Substitutions in a nanobody modelled against a GIY-YIG nuclease superfamily protein

The starting design was a 123-residue nanobody set against a largely helical face of its target, a GIY-YIG nuclease superfamily protein from Bacteroidota.

Starting design: QLQLVETGGGLVKPGGSLRLSCVVSGFSLFRPTMAWVRQAPGKELEWVSTIFRRRNREYYEDSVRGRFTISTDNAKNTLYLQMSSLKPEDTAVYYCARPMVFGIMVGSHFTPWGQGTQVTVSS

Target: MFTVYILYSHKFNQIYIGYTSDLPNRFLSHNELATKGHTIKYRPWVIAYTEEYQSKTEAIKRENYLKSTQGRKFARDIIQEKFDSPDG

The predicted pose of the binder on its target:
Amino acid sequence: MFTVYILYSHKFNQIYIGYTSDLPNRFLSHNELATKGHTIKYRPWVIAYTEEYQSKTEAIKRENYLKSTQGRKFARDIIQEKFDSPDG
Amino acid sequence: QLQLVETGGGLVKPGGSLRLSCVVSGFSLFRPTMAWVRQAPGKELEWVSTIFRRRNREYYEDSVRGRFTISTDNAKNTLYLQMSSLKPEDTAVYYCARPMVFGIMVGSHFTPWGQGTQVTVSS
Repeated sequence: MFTVYILYSHKFNQIYIGYTSDLPNRFLSHNELATKGHTIKYRPWVIAYTEEYQSKTEAIKRENYLKSTQGRKFARDIIQEKFDSPDG
Repeated sequence: QLQLVETGGGLVKPGGSLRLSCVVSGFSLFRPTMAWVRQAPGKELEWVSTIFRRRNREYYEDSVRGRFTISTDNAKNTLYLQMSSLKPEDTAVYYCARPMVFGIMVGSHFTPWGQGTQVTVSS
């Protein structure tokens, strides 16, 4: 099971897109435990969006889409939908 | 309870067209994002298209871009997928869903998946 995820930093208005086979530990690394890496600069993070795949190949394909020009627009729309107008 | 009913599938020749419908009931709210996903035989679910209803923005998987159009009719609480220039690789069961809950989760209870509608593209 592989999770494709979008993290959002409210403080810095930053997104991060990745995939992992172990989201709880990967998120803890991004948000608390790692001492190096790009995501440390923009803590704290929240998990804004997830998709789950059985195959690593499909998770990578989806991550690549989300990192494309169109995919980053999608990611920003997800963020706005979740946080800017929470009333459903 | 949110309920989704997909219709409009069928057998069509390559190059043909179909319009899928998804009637949403059980919620007064159709503001959240809606999506179409599909599952070909022996394959896992594949994202097809998403519409952000509030922002009126649409996104498509690369292989259907330019051939498929996602839309809604809010008065009828209905999501549509207009499919044209259909190809054999479009053969799948099509489901409508809210994107915040879509994906494959083995052994879990999922809503708002409907029963799906079969699309078969064959010469």

In the binder's framework, Glu44 hydrogen-bonded to target Gln54 and Ser55, Glu46 paired with target Lys61, and Trp47 lay against target Arg62 and Tyr65. CDR2 covered the target helix from Lys73 to Glu81, and Met100 of CDR3 touched target Ile78.

Numbering is sequential along each chain, and residues are the binder's unless assigned to the target. None of these nanobodies was made or assayed; all structures and outcomes are predictions. Each candidate was derived from and compared with the baseline, the best design up to that point.

(1) Candidate 1 carried p.Phe52Tyr and p.Tyr59Phe in CDR2. Phe52 had rested on target Phe74, Asp77, Ile78 and Glu81; Tyr59 had touched target Phe74 and hydrogen-bonded to the target's Asp77 and Lys73 backbone. Against the baseline, the pair likely lost heavily on binding. No reliable complex emerged. Removing the Tyr59 hydroxyl would forfeit its hydrogen bonds, while adding one to Phe52 could crowd the helix.

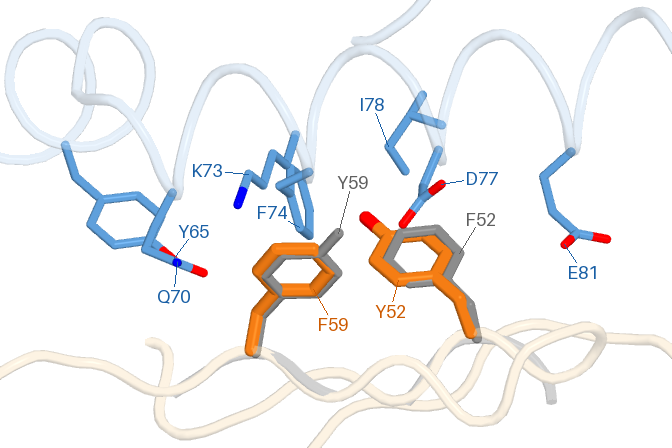
Substitutions p.Phe52Tyr and p.Tyr59Phe (old side chains gray, new orange) beside target Lys73, Phe74, Asp77 and Ile78 (blue). Only one of the repeated predictions is pictured each time, with dashes for its possible hydrogen bonds; the text goes by what most predictions agree on, which may be fewer bonds.

(2) Substitutions p.Arg53Pro (CDR2) and p.Ile104Tyr (CDR3) replaced residues without lasting target contacts. Predicted binding came out stronger, and both were kept. Tyr104 packed against target Glu51, Pro53 remained free, and Arg54 gained a salt bridge to target Glu81. Proline may have stiffened the loop and oriented its neighbor, although neither substitution was tested alone.

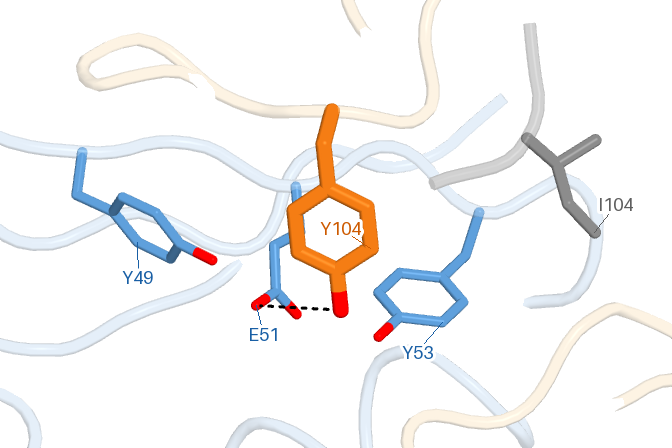
Substitution p.Ile104Tyr near target Tyr49, Glu51 and Tyr53.

(3) Candidate 3 combined p.Arg54Ser and p.Tyr59Asp. Arg54 had bonded to target Glu81 and Ser85, and Tyr59 to target Lys73 and Asp77. It was flagged as probably far looser than the baseline. Its placement was uncertain, but serine cannot form a salt bridge, and aspartate would plausibly repel target Asp77.

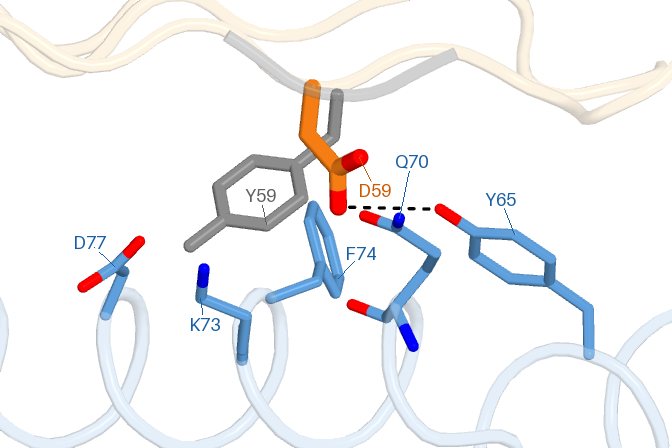
Substitution p.Tyr59Asp near target Lys73, Phe74 and Asp77.

(4) Substitutions p.Thr50Ile (CDR2) and p.Val106Lys (CDR3) changed a threonine lying against target Phe74 and a valine grazing target Glu52. The computed effect on binding was strongly negative. The binder could not be placed reliably. The larger isoleucine may have crowded target Phe74, though the lysine could also have been responsible.

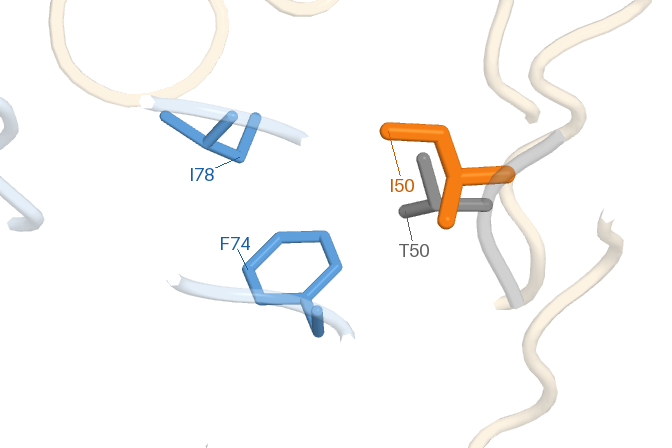
Substitution p.Thr50Ile beside target Phe74 and Ile78.

(5) Candidate 5 introduced p.Phe52Tyr and p.Tyr59Trp at the two rings contacting target Phe74 and Asp77. The predicted outcome was a large loss of affinity. No dependable arrangement was found, suggesting that aromatic character alone was insufficient. Because candidate 1 shared p.Phe52Tyr, that substitution might explain both results.

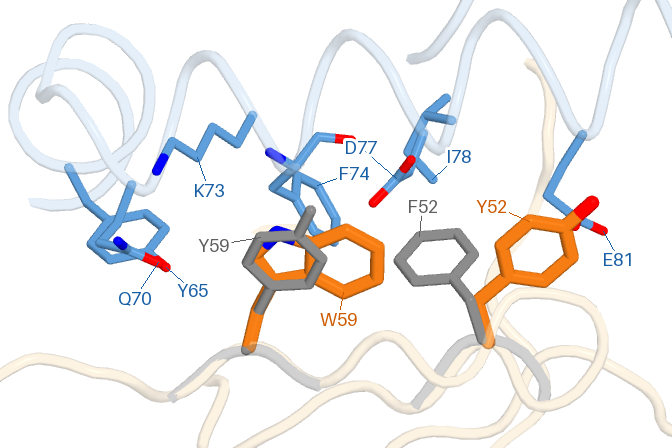
Substitutions p.Phe52Tyr and p.Tyr59Trp with target Lys73, Phe74, Asp77 and Ile78.

(6) Substitutions p.Met100Asn and p.Met105Leu replaced CDR3 methionines that had no persistent contacts in the baseline. The candidate likely tied on binding and was not adopted. Asn100 only brushed target Tyr49 and Leu105 found no partner, consistent with both lying at the interface's margin.

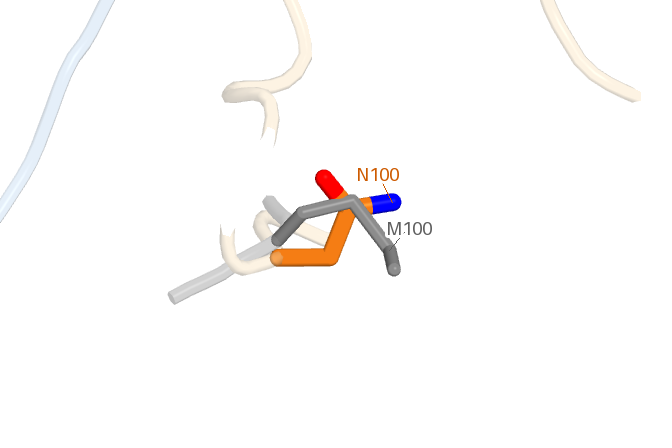
Substitution p.Met100Asn, with no target residue near enough to draw.

(7) Candidate 7 paired p.Phe52Glu with p.Pro99Trp (CDR3). Phe52 had covered the target helix around Ile78, while Pro99 had skimmed target Tyr49. Modelled binding came out much weaker, with no trustworthy pose. Glutamate presumably traded hydrophobic packing for repulsion from target Asp77 and Glu81, and tryptophan may have distorted CDR3.

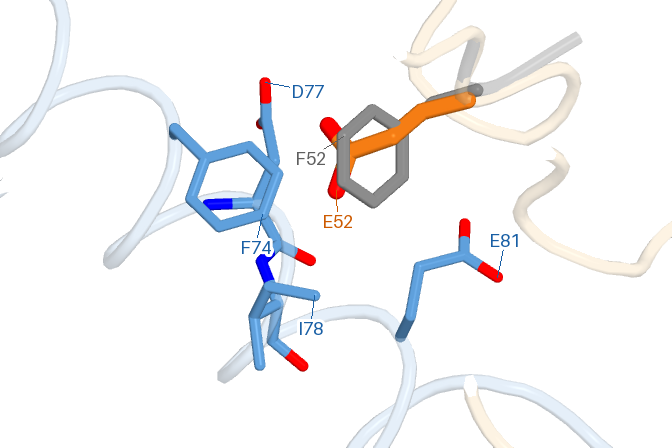
Substitution p.Phe52Glu beside target Phe74, Asp77, Ile78 and Glu81.

(8) Substitutions p.Arg55Glu, p.Arg57Phe and p.Val101Tyr came together. Both CDR2 arginines had formed salt bridges with target Asp77, Arg55 had also hydrogen-bonded to target Gln80, and Val101 (CDR3) had touched target Lys82. The candidate was flagged as probably much looser. Its contacts could not be assigned, but removing two positive charges and adding a negative one likely suited this acidic patch poorly.

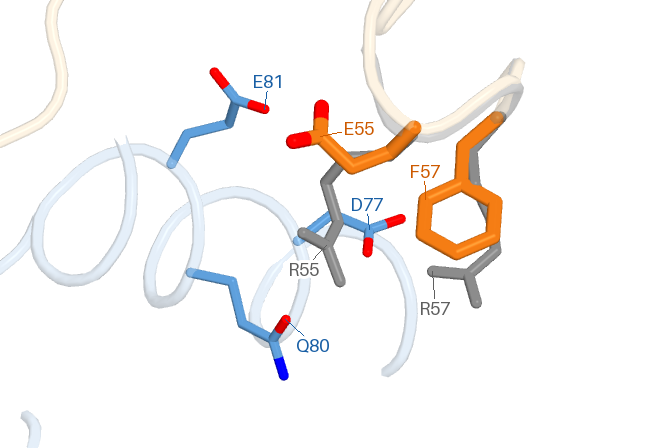
Substitutions p.Arg55Glu and p.Arg57Phe near target Asp77, Gln80 and Glu81.

(9) Candidate 9 carried p.Phe102Glu and p.Ser108Leu in CDR3. Phe102 had leaned on target Lys82; Ser108 had lacked a regular partner. The predicted effect on binding was positive, and this became the baseline. The binder shifted: Leu108 met target Glu51, Glu102 held no contact, and Arg55 lost its hydrogen bond to target Gln80. Leucine packing or the altered seating may have outweighed those losses.

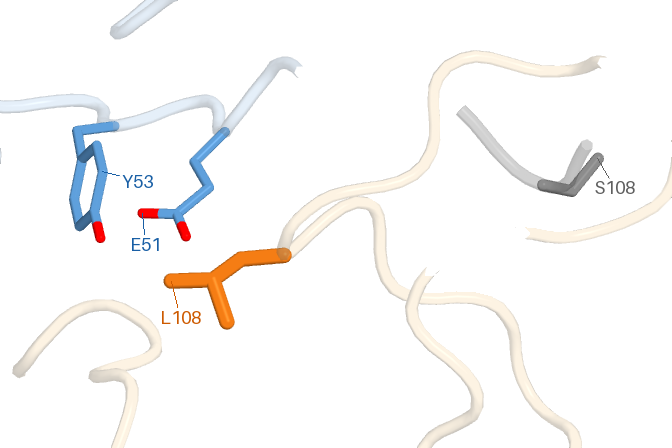
Substitution p.Ser108Leu beside target Glu51 and Tyr53.

(10) Substitutions p.Thr33Val (CDR1) and p.Arg57Ser altered a threonine hydrogen-bonded to target Glu81 and an arginine paired with target Asp77. The prediction was essentially unchanged affinity, so the baseline stood. Val33 packed against target Glu81 and Ser57 hydrogen-bonded to target Asp77, each apparently compensating through different chemistry with the same partner.

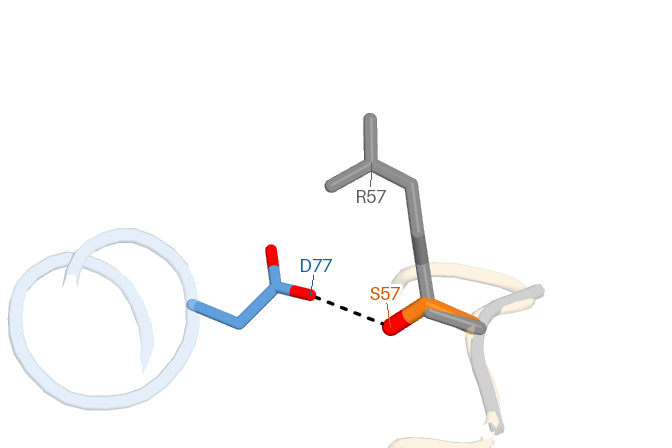
Substitution p.Arg57Ser beside target Asp77.

(11) Candidate 11 combined p.Leu29Ile (CDR1) and p.Met105Asp. Leu29 had touched target Asp87, and Met105 by then lay on target Ile47 and Thr50. Against the baseline, it likely tied on binding and was set aside. Ile29 disengaged and Asp105 retained only target Ile47, suggesting that the lost contacts contributed little.

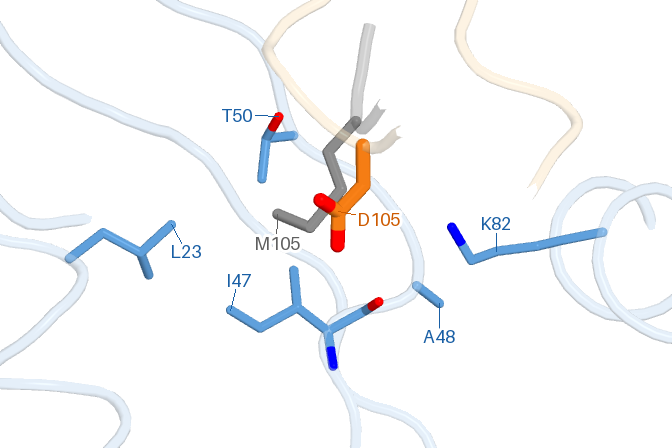
Substitution p.Met105Asp near target Ile47, Thr50 and Lys82.

(12) Substitutions p.Tyr59Arg and p.Arg98Lys replaced the tyrosine seated on target Lys73, Phe74 and Asp77 and a CDR3 arginine just reaching target Asp87. Computed binding came out far weaker, without a well-defined complex. Although arginine could complement target Asp77, it probably could not reproduce the ring's fit and might repel target Lys73.

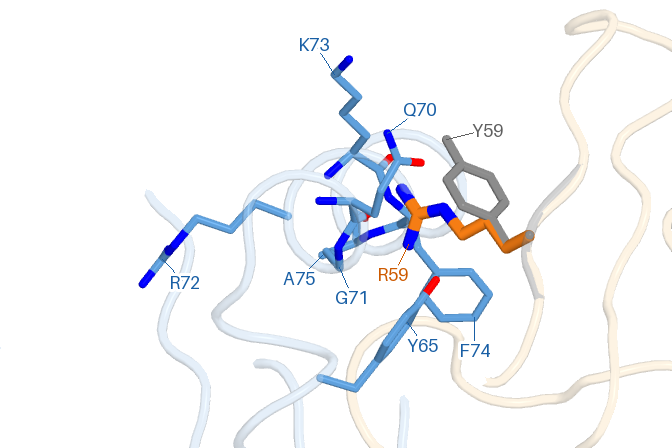
Substitution p.Tyr59Arg near target Tyr65, Lys73 and Phe74.

(13) Candidate 13 carried p.Tyr59Asn, p.Val106Tyr and p.Gly107Asn. Tyr59 had held its helix contacts; in CDR3, Val106 had grazed target Tyr49 and Thr50, and Gly107 had shared a backbone hydrogen bond with target Thr50. It was flagged as probably far looser, and no convincing pose resulted. Asparagine was likely too short to replace Tyr59, and the bulkier loop may have disrupted the backbone pairing.

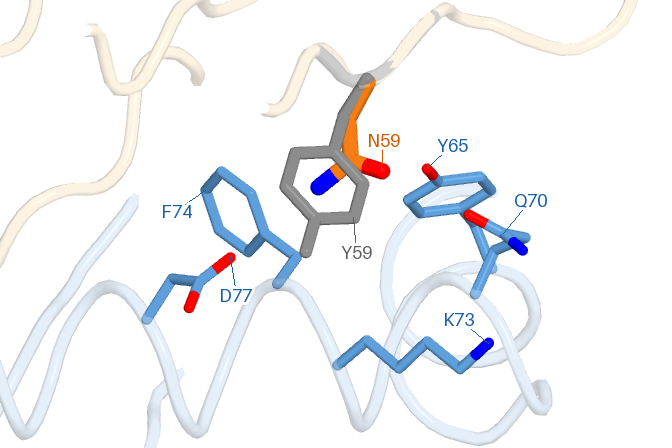
Substitution p.Tyr59Asn near target Lys73, Phe74 and Asp77.

(14) Substitutions p.Thr33Val, p.Val101Leu and p.Met105Thr were combined. Thr33 had bonded to target Glu81, Val101 had become disengaged, and Met105 had covered target Ile47 and Thr50. The expected effect on binding was positive, and all three were retained. Val33 rested against target Glu81, Leu101 had no stable partner, and Thr105 lightly contacted target Ala48, Tyr49 and Lys82. These contacts did not explain the gain.

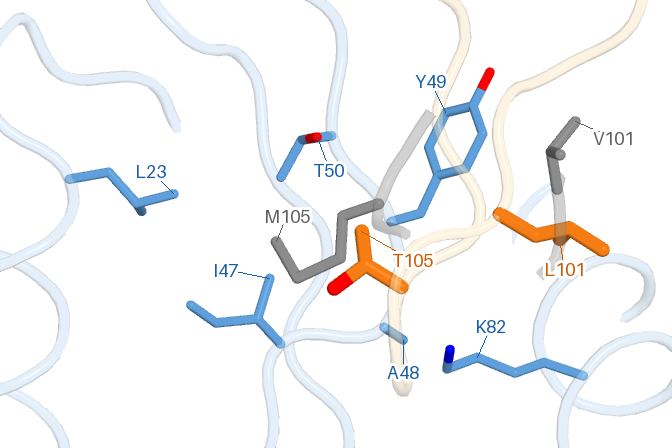
Substitutions p.Met105Thr and p.Val101Leu near target Ala48, Tyr49 and Lys82.

(15) Candidate 15 introduced p.Arg57Ser, p.Met100Asn and p.Val106Gly. Arg57 had paired with target Asp77, Met100 had been free, and Val106 had pressed on target Tyr49. The predicted outcome was a gain of affinity, making this the baseline. Ser57 hydrogen-bonded to target Asp77, while Asn100 and Gly106 held no contacts. Since the first two substitutions had appeared in ties, glycine may have helped by relaxing CDR3, but the backgrounds differed.

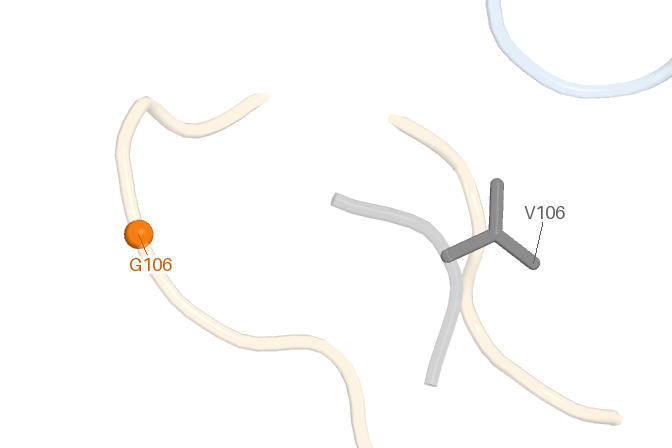
Substitution p.Val106Gly, with no target residue within drawing range.

(16) Substitutions p.Tyr104Ile, p.Leu108Ser and p.His109Gly altered CDR3 residues with only glancing contacts: Tyr104 with target Lys82, Leu108 with target Tyr49 and Thr50, and His109 with target Thr50 and Glu52. Against the baseline, the candidate likely lost on binding. Ile104 lay against target Ile47, Ser108 brushed target Glu52, and Gly109 skimmed target Tyr49 and Thr50. The smaller side chains may have left the loop less well supported.

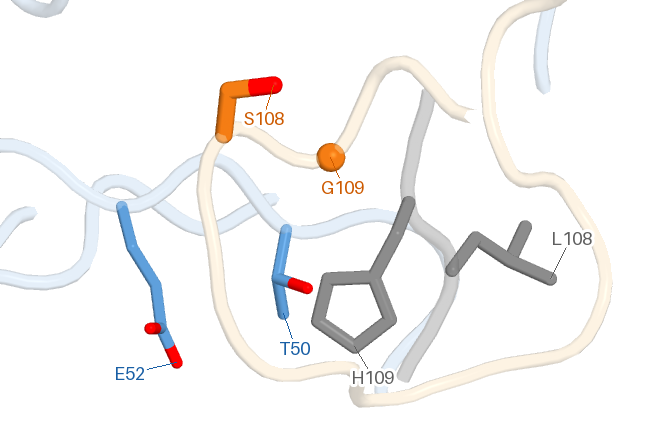
Substitutions p.Leu108Ser and p.His109Gly beside target Thr50 and Glu52.

Candidate 15 was the best design overall, with a confidently modelled interface and predicted binding far stronger than at the start. It carried p.Thr33Val, p.Arg53Pro, p.Arg57Ser, p.Met100Asn, p.Val101Leu, p.Phe102Glu, p.Ile104Tyr, p.Met105Thr, p.Val106Gly and p.Ser108Leu.

Final design: QLQLVETGGGLVKPGGSLRLSCVVSGFSLFRPVMAWVRQAPGKELEWVSTIFPRRNSEYYEDSVRGRFTISTDNAKNTLYLQMSSLKPEDTAVYYCARPNLEGYTGGLHFTPWGQGTQVTVSS

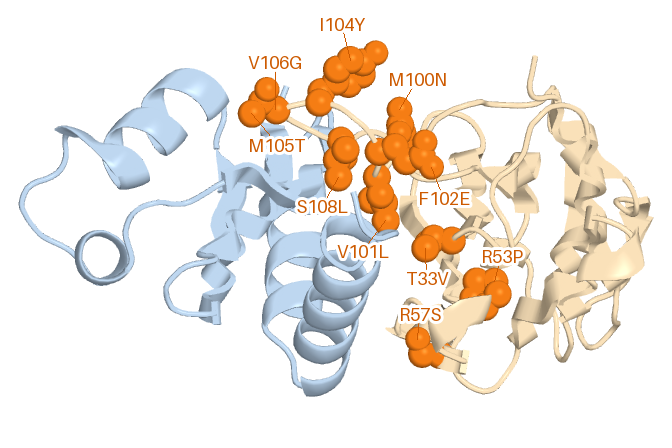
The final complex, with the target pale blue, the binder pale orange and side chains differing from the start as orange spheres.

The predictions favored a CDR2 fitted closely to the target helix: small Thr50 against target Phe74, nonpolar Phe52 over target Phe74 and Ile78, and Tyr59 offering both a ring and a hydroxyl to target Lys73 and Asp77. Every candidate altering this core fared far worse, although each carried multiple substitutions. Positive charge was favored at Arg54 and Arg55, opposite target Glu81 and Asp77, whereas a hydrogen-bonding serine sufficed at position 57. Framework Glu44, Trp47, Glu46 and Glu61, the last two paired with target Lys61, completed the interface but were never varied.

The surrounding positions were more permissive. The final model placed Val33 against target Glu81 and Leu101 against target Tyr49, Ile78 and Glu81, and the predictions preferred keeping Tyr104, Leu108 and His109 as a group. They disfavored combinations that put acidic CDR2 side chains opposite target Asp77 and Glu81, enlarged position 50 or 106, or replaced Phe52 and Tyr59, even with other aromatics.